How does a protein grip a surface that mixes charged side chains, aromatic and proline rings, and exposed backbone? Each asks for different chemistry. Our target, an AlpA family transcriptional regulator from Bradyrhizobium, poses that problem to a nanobody. Every structure and binding effect here is computed; none is measured.

The target: MSIVFLRLPAVKERTGLKETTIYKGIAERTFPPSIPLTERCVGWREDQIVAWCEAKAEGRAIRFDAPAPAKRKRLRA

The starting nanobody: QVQLVETGGGLVQAGGSLRLSCATSGFTVKDFAMGWYRQAPGKERELVASILTDGTTEYADSVKGRFTISRDNAKNTISLEMNSLKPDDTAVYYCNILGVAGPLADNWGQGTQVTVSS

Computed backbone of the complex, before any changes:
């Protein structure tokens, strides 16, 4: 399958979720994180959105990668 | 080239107030969910406030009611107003894009030190 990116309006329409719910899910690793596409937009991989929808329809738990800012470690010398 | 420059930190007595600012370039703040994070010595970085593209704000329980995040689209900045500061708020504060994956998300500024004395 080819890689397709969805913008936030399409993600909201496909999932029925509000933006707040999407971002809470990303922080909890229960929703796929976005990918920066340009200096002015992010996108979600369609295959990850489909996987999330299928898991929800089937009552399965699913986990995704943590967003990079929340997972990043900074060590000081 | 995304750049983030945090300013406004300093030393303040408990109960005091500070206002942090994040100047951004290389992206438009109105088009991204943004967050303020903090990292105390020996602790992991934590999200303390976020502002979404529709303007909705969220706060960590530890700062709710005391901190306020805001966005100025004309100046391409986000701000964090911190009131009723406690020693536990002592940390380096950072701003960044919220909820992204991949190598571009490793694009932190230097941060701004907030020190709250008792």
């Amino acid at each position: 399958m080819s890689i397709v990116f969805l913008r936030l309006p399409a993600v909201k329409e496909r999932t029925g979720l509000k933006e707040t719910t999407i971002y809470k899910g990303i922080a909890e690793r229960t929703f796929p994180p976005s990918i920066p596409l340009t200096e002015r937009c992010v996108g979600w991989r369609e295959d990850q959105i489909v996987a999330w929808c299928e898991a929800k329809a089937e009552g399965r738990a699913i986990r995704f990668d943590a967003p990079a800012p929340a997972k990043r470690k900074r060590l000081r010398a | 080239q995304v750049q983030l420059v945090e300013t406004g930190g300093g030393l303040v007595q408990a109960g005091g107030s500070l206002r942090l600012s994040c100047a951004t370039s290389g992206f438009t703040v109105k088009d991204f969910a943004m967050g303020w994070y903090r990292q105390a010595p020996g602790k992991e970085r934590e999200l303390v406030a976020s502002i979404l593209t529709d303007g909705t704000t969220e706060y960590a329980d530890s700062v709710k009611g005391r901190f306020t995040i805001s966005r100025d689209n004309a100046k391409n900045t986000i701000s964090l107003e911190m009131n009723s500061l406690k020693p536990d708020d002592t940390a380096v504060y950072y701003c960044n894009i919220l909820g992204v994956a991949g190598p571009l998300a490793d694009n932190w500024g230097q941060g701004t030190q907030v020190t709250v004395s008792s």

Numbering is sequential along each chain, with no antibody scheme. Edits are always in the binder, and each mutant is built on the reference, the best design so far.

## Mutant 1

We begin with L52V and I97V. In CDR2, L52 rests against the target's E19, T20 and Y23; in CDR3, I97 grazes its P69. Next to the reference, this mutant is predicted to bind worse. V52 keeps the same partners, but V97 loses touch, and the binder's V100 gives up a backbone hydrogen bond to the target's A68. Shorter side chains may loosen the fit.

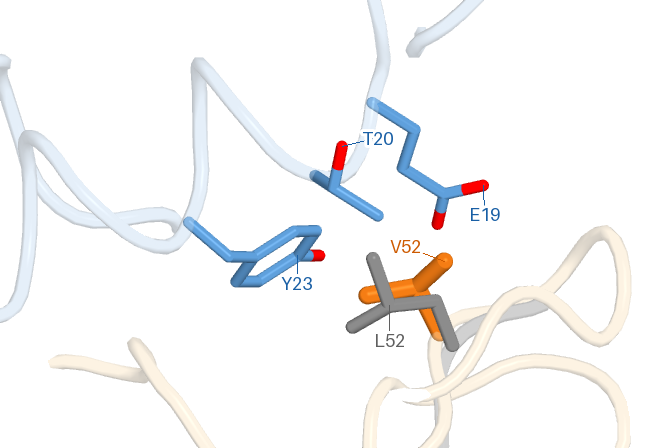
L52V by the target's E19, T20 and Y23, with the old side chain gray, the new orange and target residues blue. The close-ups each come from a single predicted structure, whose polar contacts are dashed; some don't hold up in repeat predictions, and the text doesn't count them.

## Mutant 2

Next come L52F, V100G and L104F. V100 also lies against the target's P36, while L104 has no steady partner. The mutant is a far weaker predicted binder. It has no reliable placement on the target, so contacts cannot tell us why.

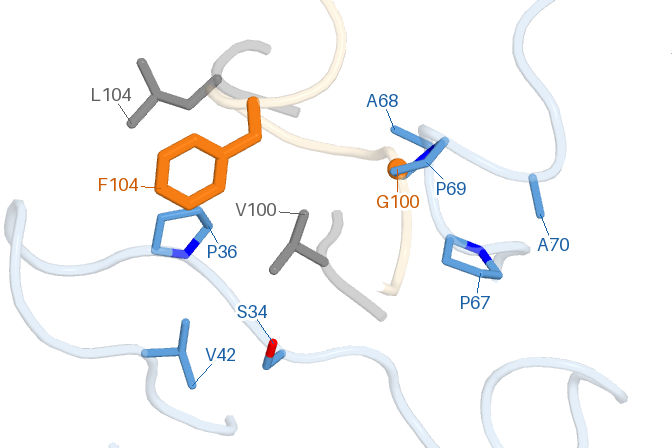
V100G and L104F, overlaid on the reference pose near the target's S34, P36 and P67.

## Mutant 3

L98W, G99Y and G102S all fall in CDR3. L98 touches the target's Y23, G99 hydrogen-bonds through its backbone to the target's S34, and G102 is free. The binding outlook is likely very negative. No dependable complex emerges; perhaps the large rings crowd a close backbone approach.

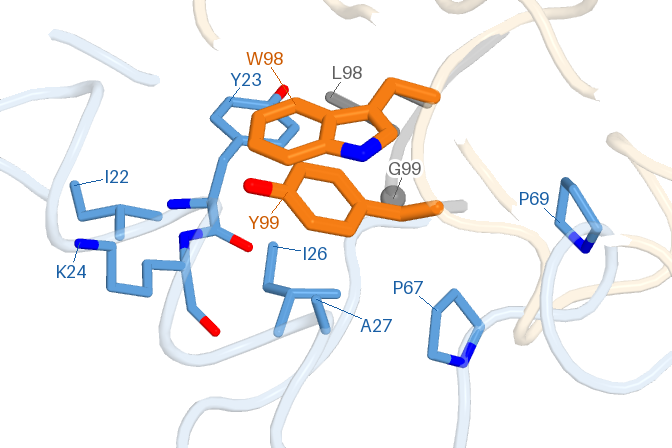
G99Y and L98W, overlaid on the reference pose near the target's Y23 and I26.

## Mutant 4

Now take F32L, L52V and N96Q. In CDR1, F32 covers the target's E39, R40, C41 and V42, and N96 brushes its P69. Of the two designs, the better predicted binder is the reference. L32 reaches only C41, suggesting that leucine cannot span this patch. V52 keeps its partners, Q96 has none, and V100's bond to A68 goes again.

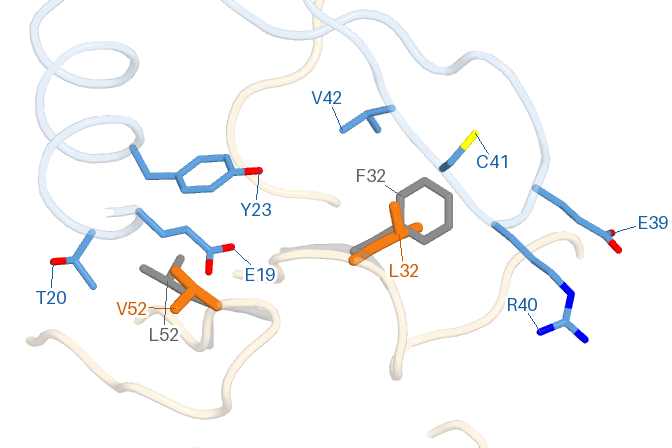
F32L and L52V with the target's E19, Y23 and E39 through V42.

## Mutant 5

L52F, T56S and L98Y surround a target helix, where L52 and T56 meet T20, and L52 and L98 meet Y23. Modeling suggests that they greatly loosen binding. The placement is uncertain, but rings may be too bulky where leucines fit.

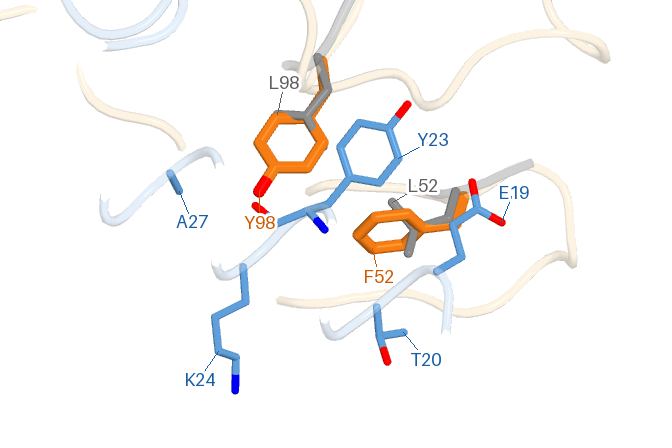
L52F and L98Y, overlaid on the reference pose near the target's T20 and Y23.

## Mutant 6

Consider A33I and G99T. A33 sits against the target's Y23, and G99 pairs with its S34. Next to the reference, the mutant is expected to bind far worse. With no trustworthy complex, we can only suspect that branched side chains lack room.

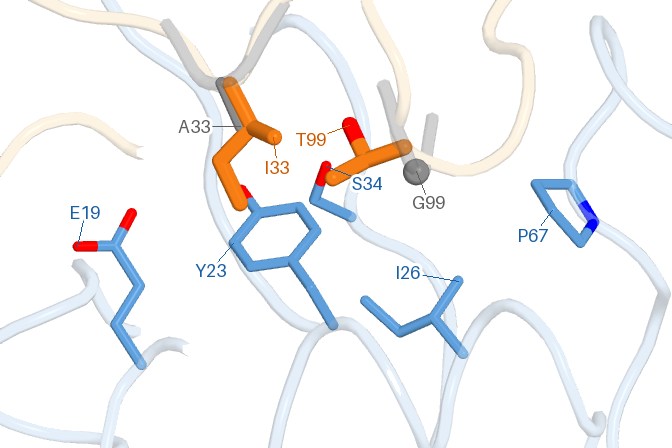
G99T and A33I, overlaid on the reference pose near the target's Y23 and S34.

## Mutant 7

Here we have D31W, N96H and V100Y. D31 and N96 skim the target's R40 and P69, respectively, and V100 contacts its P36 and A68. This is a much weaker predicted binder. Its position is unresolved, and any of the new rings could be responsible.

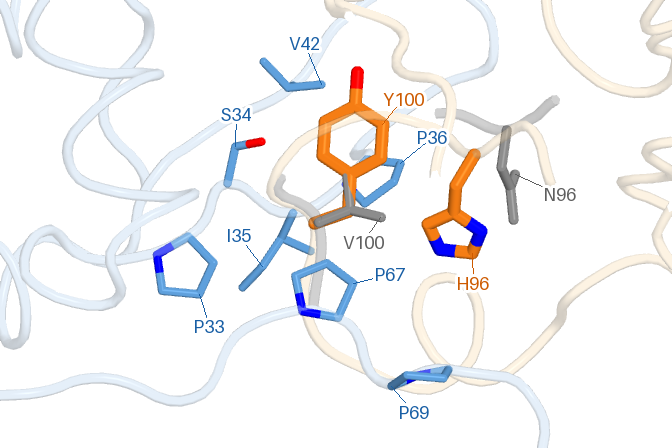
V100Y and N96H near the target's P36, P67 and P69.

## Mutant 8

D31F, T56F and A101G span all three loops. D31 borders the target's R40, T56 touches its T20, and A101 lies on its P33 while bonding to the S34 backbone. The outlook for binding is likely much poorer. No firm arrangement appears; glycine could both remove packing and slacken CDR3.

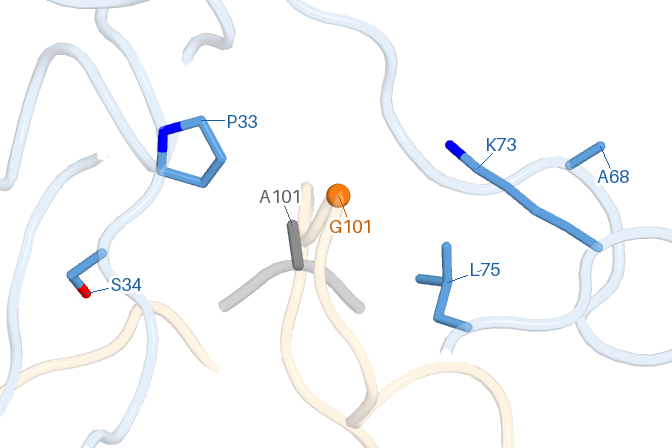
A101G near the target's P33, S34 and A68.

## Mutant 9

We turn to G99I, G102R and D106W. Only G99 has a steady target partner, S34. Between reference and mutant, the predicted advantage goes to the reference, by far. The complex is uncertain, though crowding at 99 is again plausible.

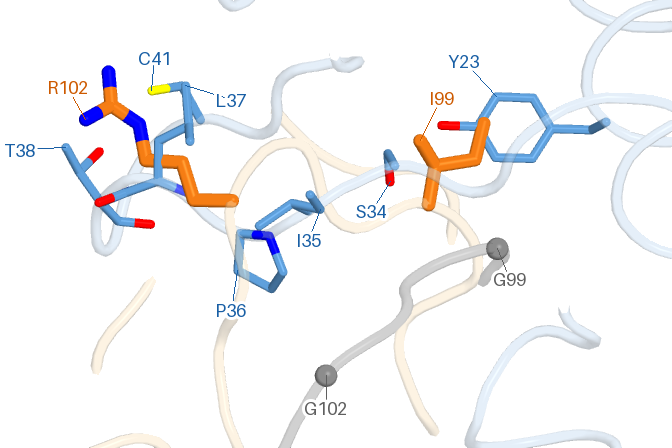
G99I and G102R, overlaid on the reference pose near the target's S34 and P36.

## Mutant 10

A33K, G99N and D106N replace the alanine at the target's Y23, the glycine at its S34 and a free aspartate. The model suggests much looser binding, and offers no reliable placement. Aromatic, branched and polar replacements for G99 have now all fared badly, suggesting that no side chain fits, though each came with other edits.

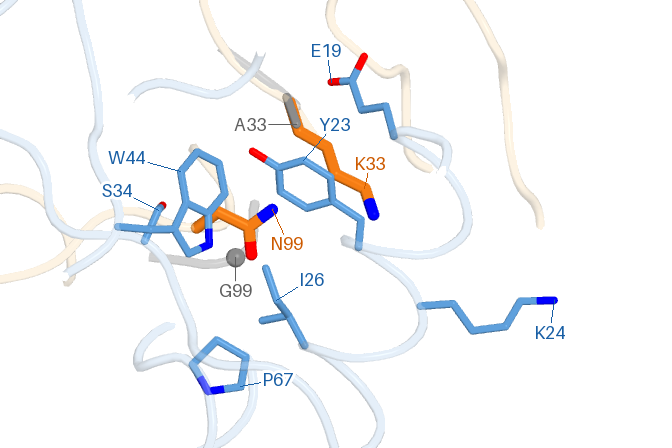
G99N and A33K, overlaid on the reference pose near the target's Y23 and S34.

## Mutant 11

Now for E58Q, V100T and A101S. E58 just reaches the target's T20, while V100 and A101 cover its P36 and P33. Compared with the reference, the mutant is predicted to bind worse. Its placement is doubtful; hydroxyls may be poor partners for nonpolar proline rings.

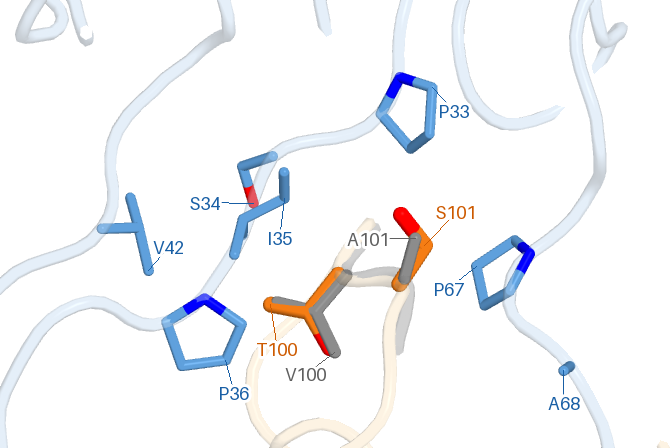
V100T and A101S near the target's P33, S34 and P36.

## Mutant 12

G102N and L104Y change CDR3 residues that have no steady target contact. The mutant is a stronger predicted binder, and becomes the reference. N102 hydrogen-bonds to the backbone of the target's A66 and A68, and Y104 settles against its I35 and P36. The binder's D31 also leans on R40, while its T53 loses some packing with E19. An amide suits exposed backbone and a ring suits nonpolar surface, so either edit may help.

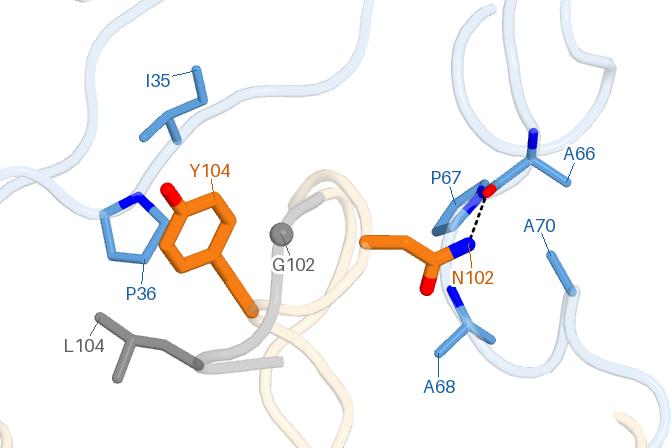
G102N and L104Y with the target's I35, P36, A66 and A68.

## Mutant 13

D31F and F32Q alter the CDR1 pair that meets the target's E39 through V42. The binding outlook is likely far worse. There is no convincing complex, but glutamine probably replaces F32's broad nonpolar face poorly.

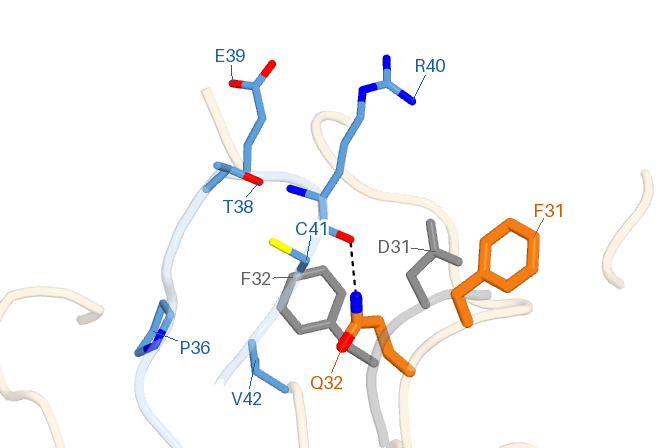
F32Q and D31F near the target's E39, R40 and V42.

## Mutant 14

Next are K30Q, L52N and V100L. K30 sits near the target's like-charged R40, L52 against its helix and V100 on its P36. Of the two designs, the reference is the better predicted binder by a wide margin. The mutant's position is unclear; any relief of repulsion may be outweighed by poorer packing.

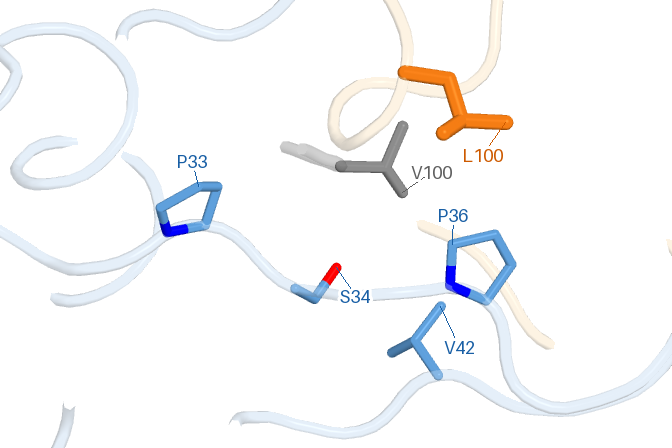
V100L, overlaid on the reference pose near the target's P36 and V42.

## Mutant 15

Take T53N and Y104F. T53 hydrogen-bonds to the target's E19, and Y104 covers its I35 and P36. The modeled complex suggests that binding loosens greatly. N53 keeps the hydrogen bonds and adds packing, whereas F104 loses steady contact. Tyrosine's hydroxyl may help seat the ring, although that edit is not tested alone.

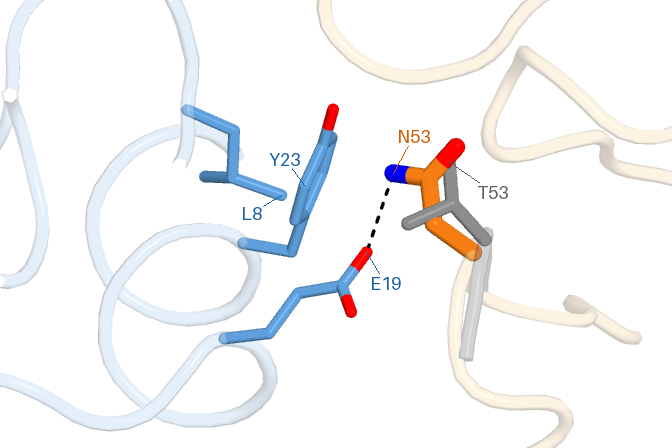
T53N with the target's L8, E19 and Y23.

## Mutant 16

Here the edits are F27L, D31Y and P103T. F27 lies against the target's E39, D31 against its R40, and P103 is free. Next to the reference, this mutant is predicted to bind better, and we carry it forward. Y31 rests on R40, L27 only grazes E39, and T103 has no steady partner. The binder's N102 gains the target's P67, while its F32 lets go of C41. Tyrosine can stack with arginine, but the credit cannot be divided.

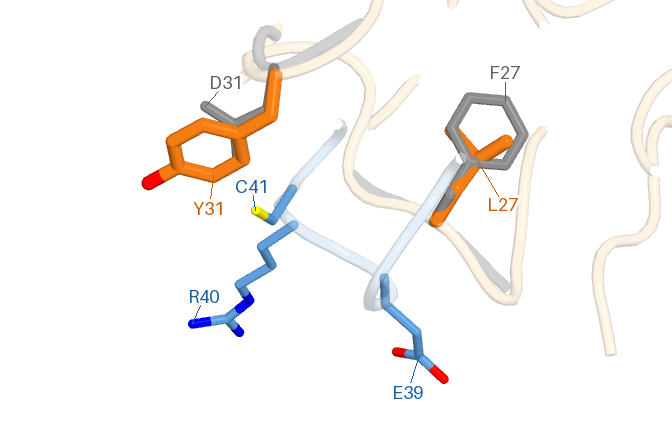
D31Y and F27L with the target's E39, R40 and C41.

## Mutant 17

L27K and L98W replace leucines that skim the target's E39 and touch its Y23, respectively. The mutant is a far weaker predicted binder, with no settled position. Every aromatic tried at 98 accompanies a large loss, hinting at limited room.

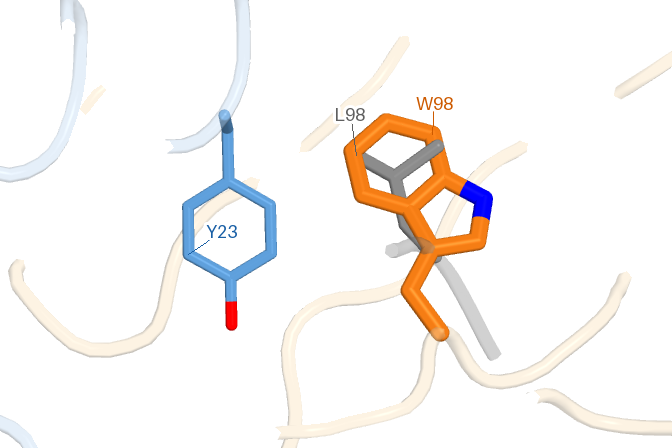
L98W, overlaid on the reference pose beside the target's Y23.

## Mutant 18

Now consider F32M and V100A. F32 touches the target's E39, R40 and V42, and V100 its P36. The outlook for binding is likely strongly negative. M32 keeps those partners and adds C41, but A100 loses contact. The binder's D54 and N102 also lose hydrogen bonds to the target's E19 and A66, respectively. Valine may brace CDR3, or methionine may substitute poorly for a rigid ring.

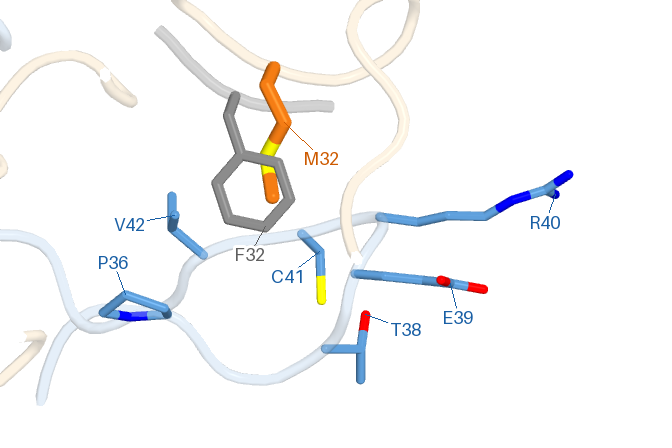
F32M with the target's E39, R40, C41 and V42.

## What the target wants

The best design is mutant 16, carrying F27L, D31Y, G102N, P103T and L104Y. It is predicted to bind far better than the start, with a confidently modeled interface.

Its sequence: QVQLVETGGGLVQAGGSLRLSCATSGLTVKYFAMGWYRQAPGKERELVASILTDGTTEYADSVKGRFTISRDNAKNTISLEMNSLKPDDTAVYYCNILGVANTYADNWGQGTQVTVSS

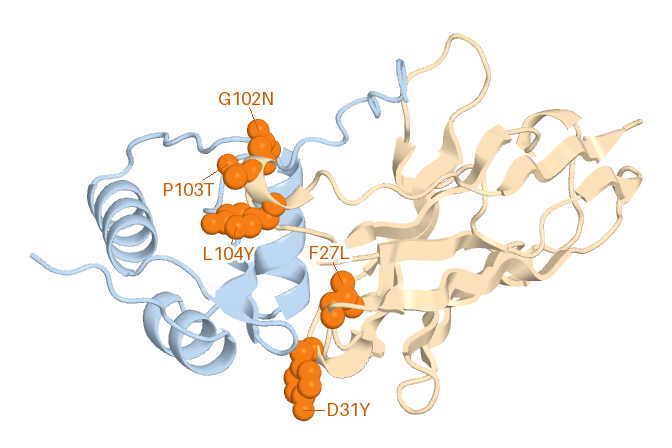
The final complex, with the target pale blue, the binder pale orange and the changed side chains as orange spheres.

Since edits always come in groups, lessons about single positions are inferences. Around the target's Y23 and T20, the predictions favor compact packing from the binder's A33, L52, T56 and L98, with T53 and D54 hydrogen-bonding to the target's E19. At the target's E39, R40 and V42, they favor the binder's aromatic pair Y31 and F32, beside a backbone bond from its T28 to E39.

In CDR3, they favor G99 and A101 bonding to the target's S34, valine at 100 against its P36, an amide at 102 for its A66 and A68 backbone, and tyrosine at 104 over its I35 and P36. They argue against any side chain at 99, added bulk at 33, 52 or 98, loss of the ring at 32, and resizing or adding polarity at 100.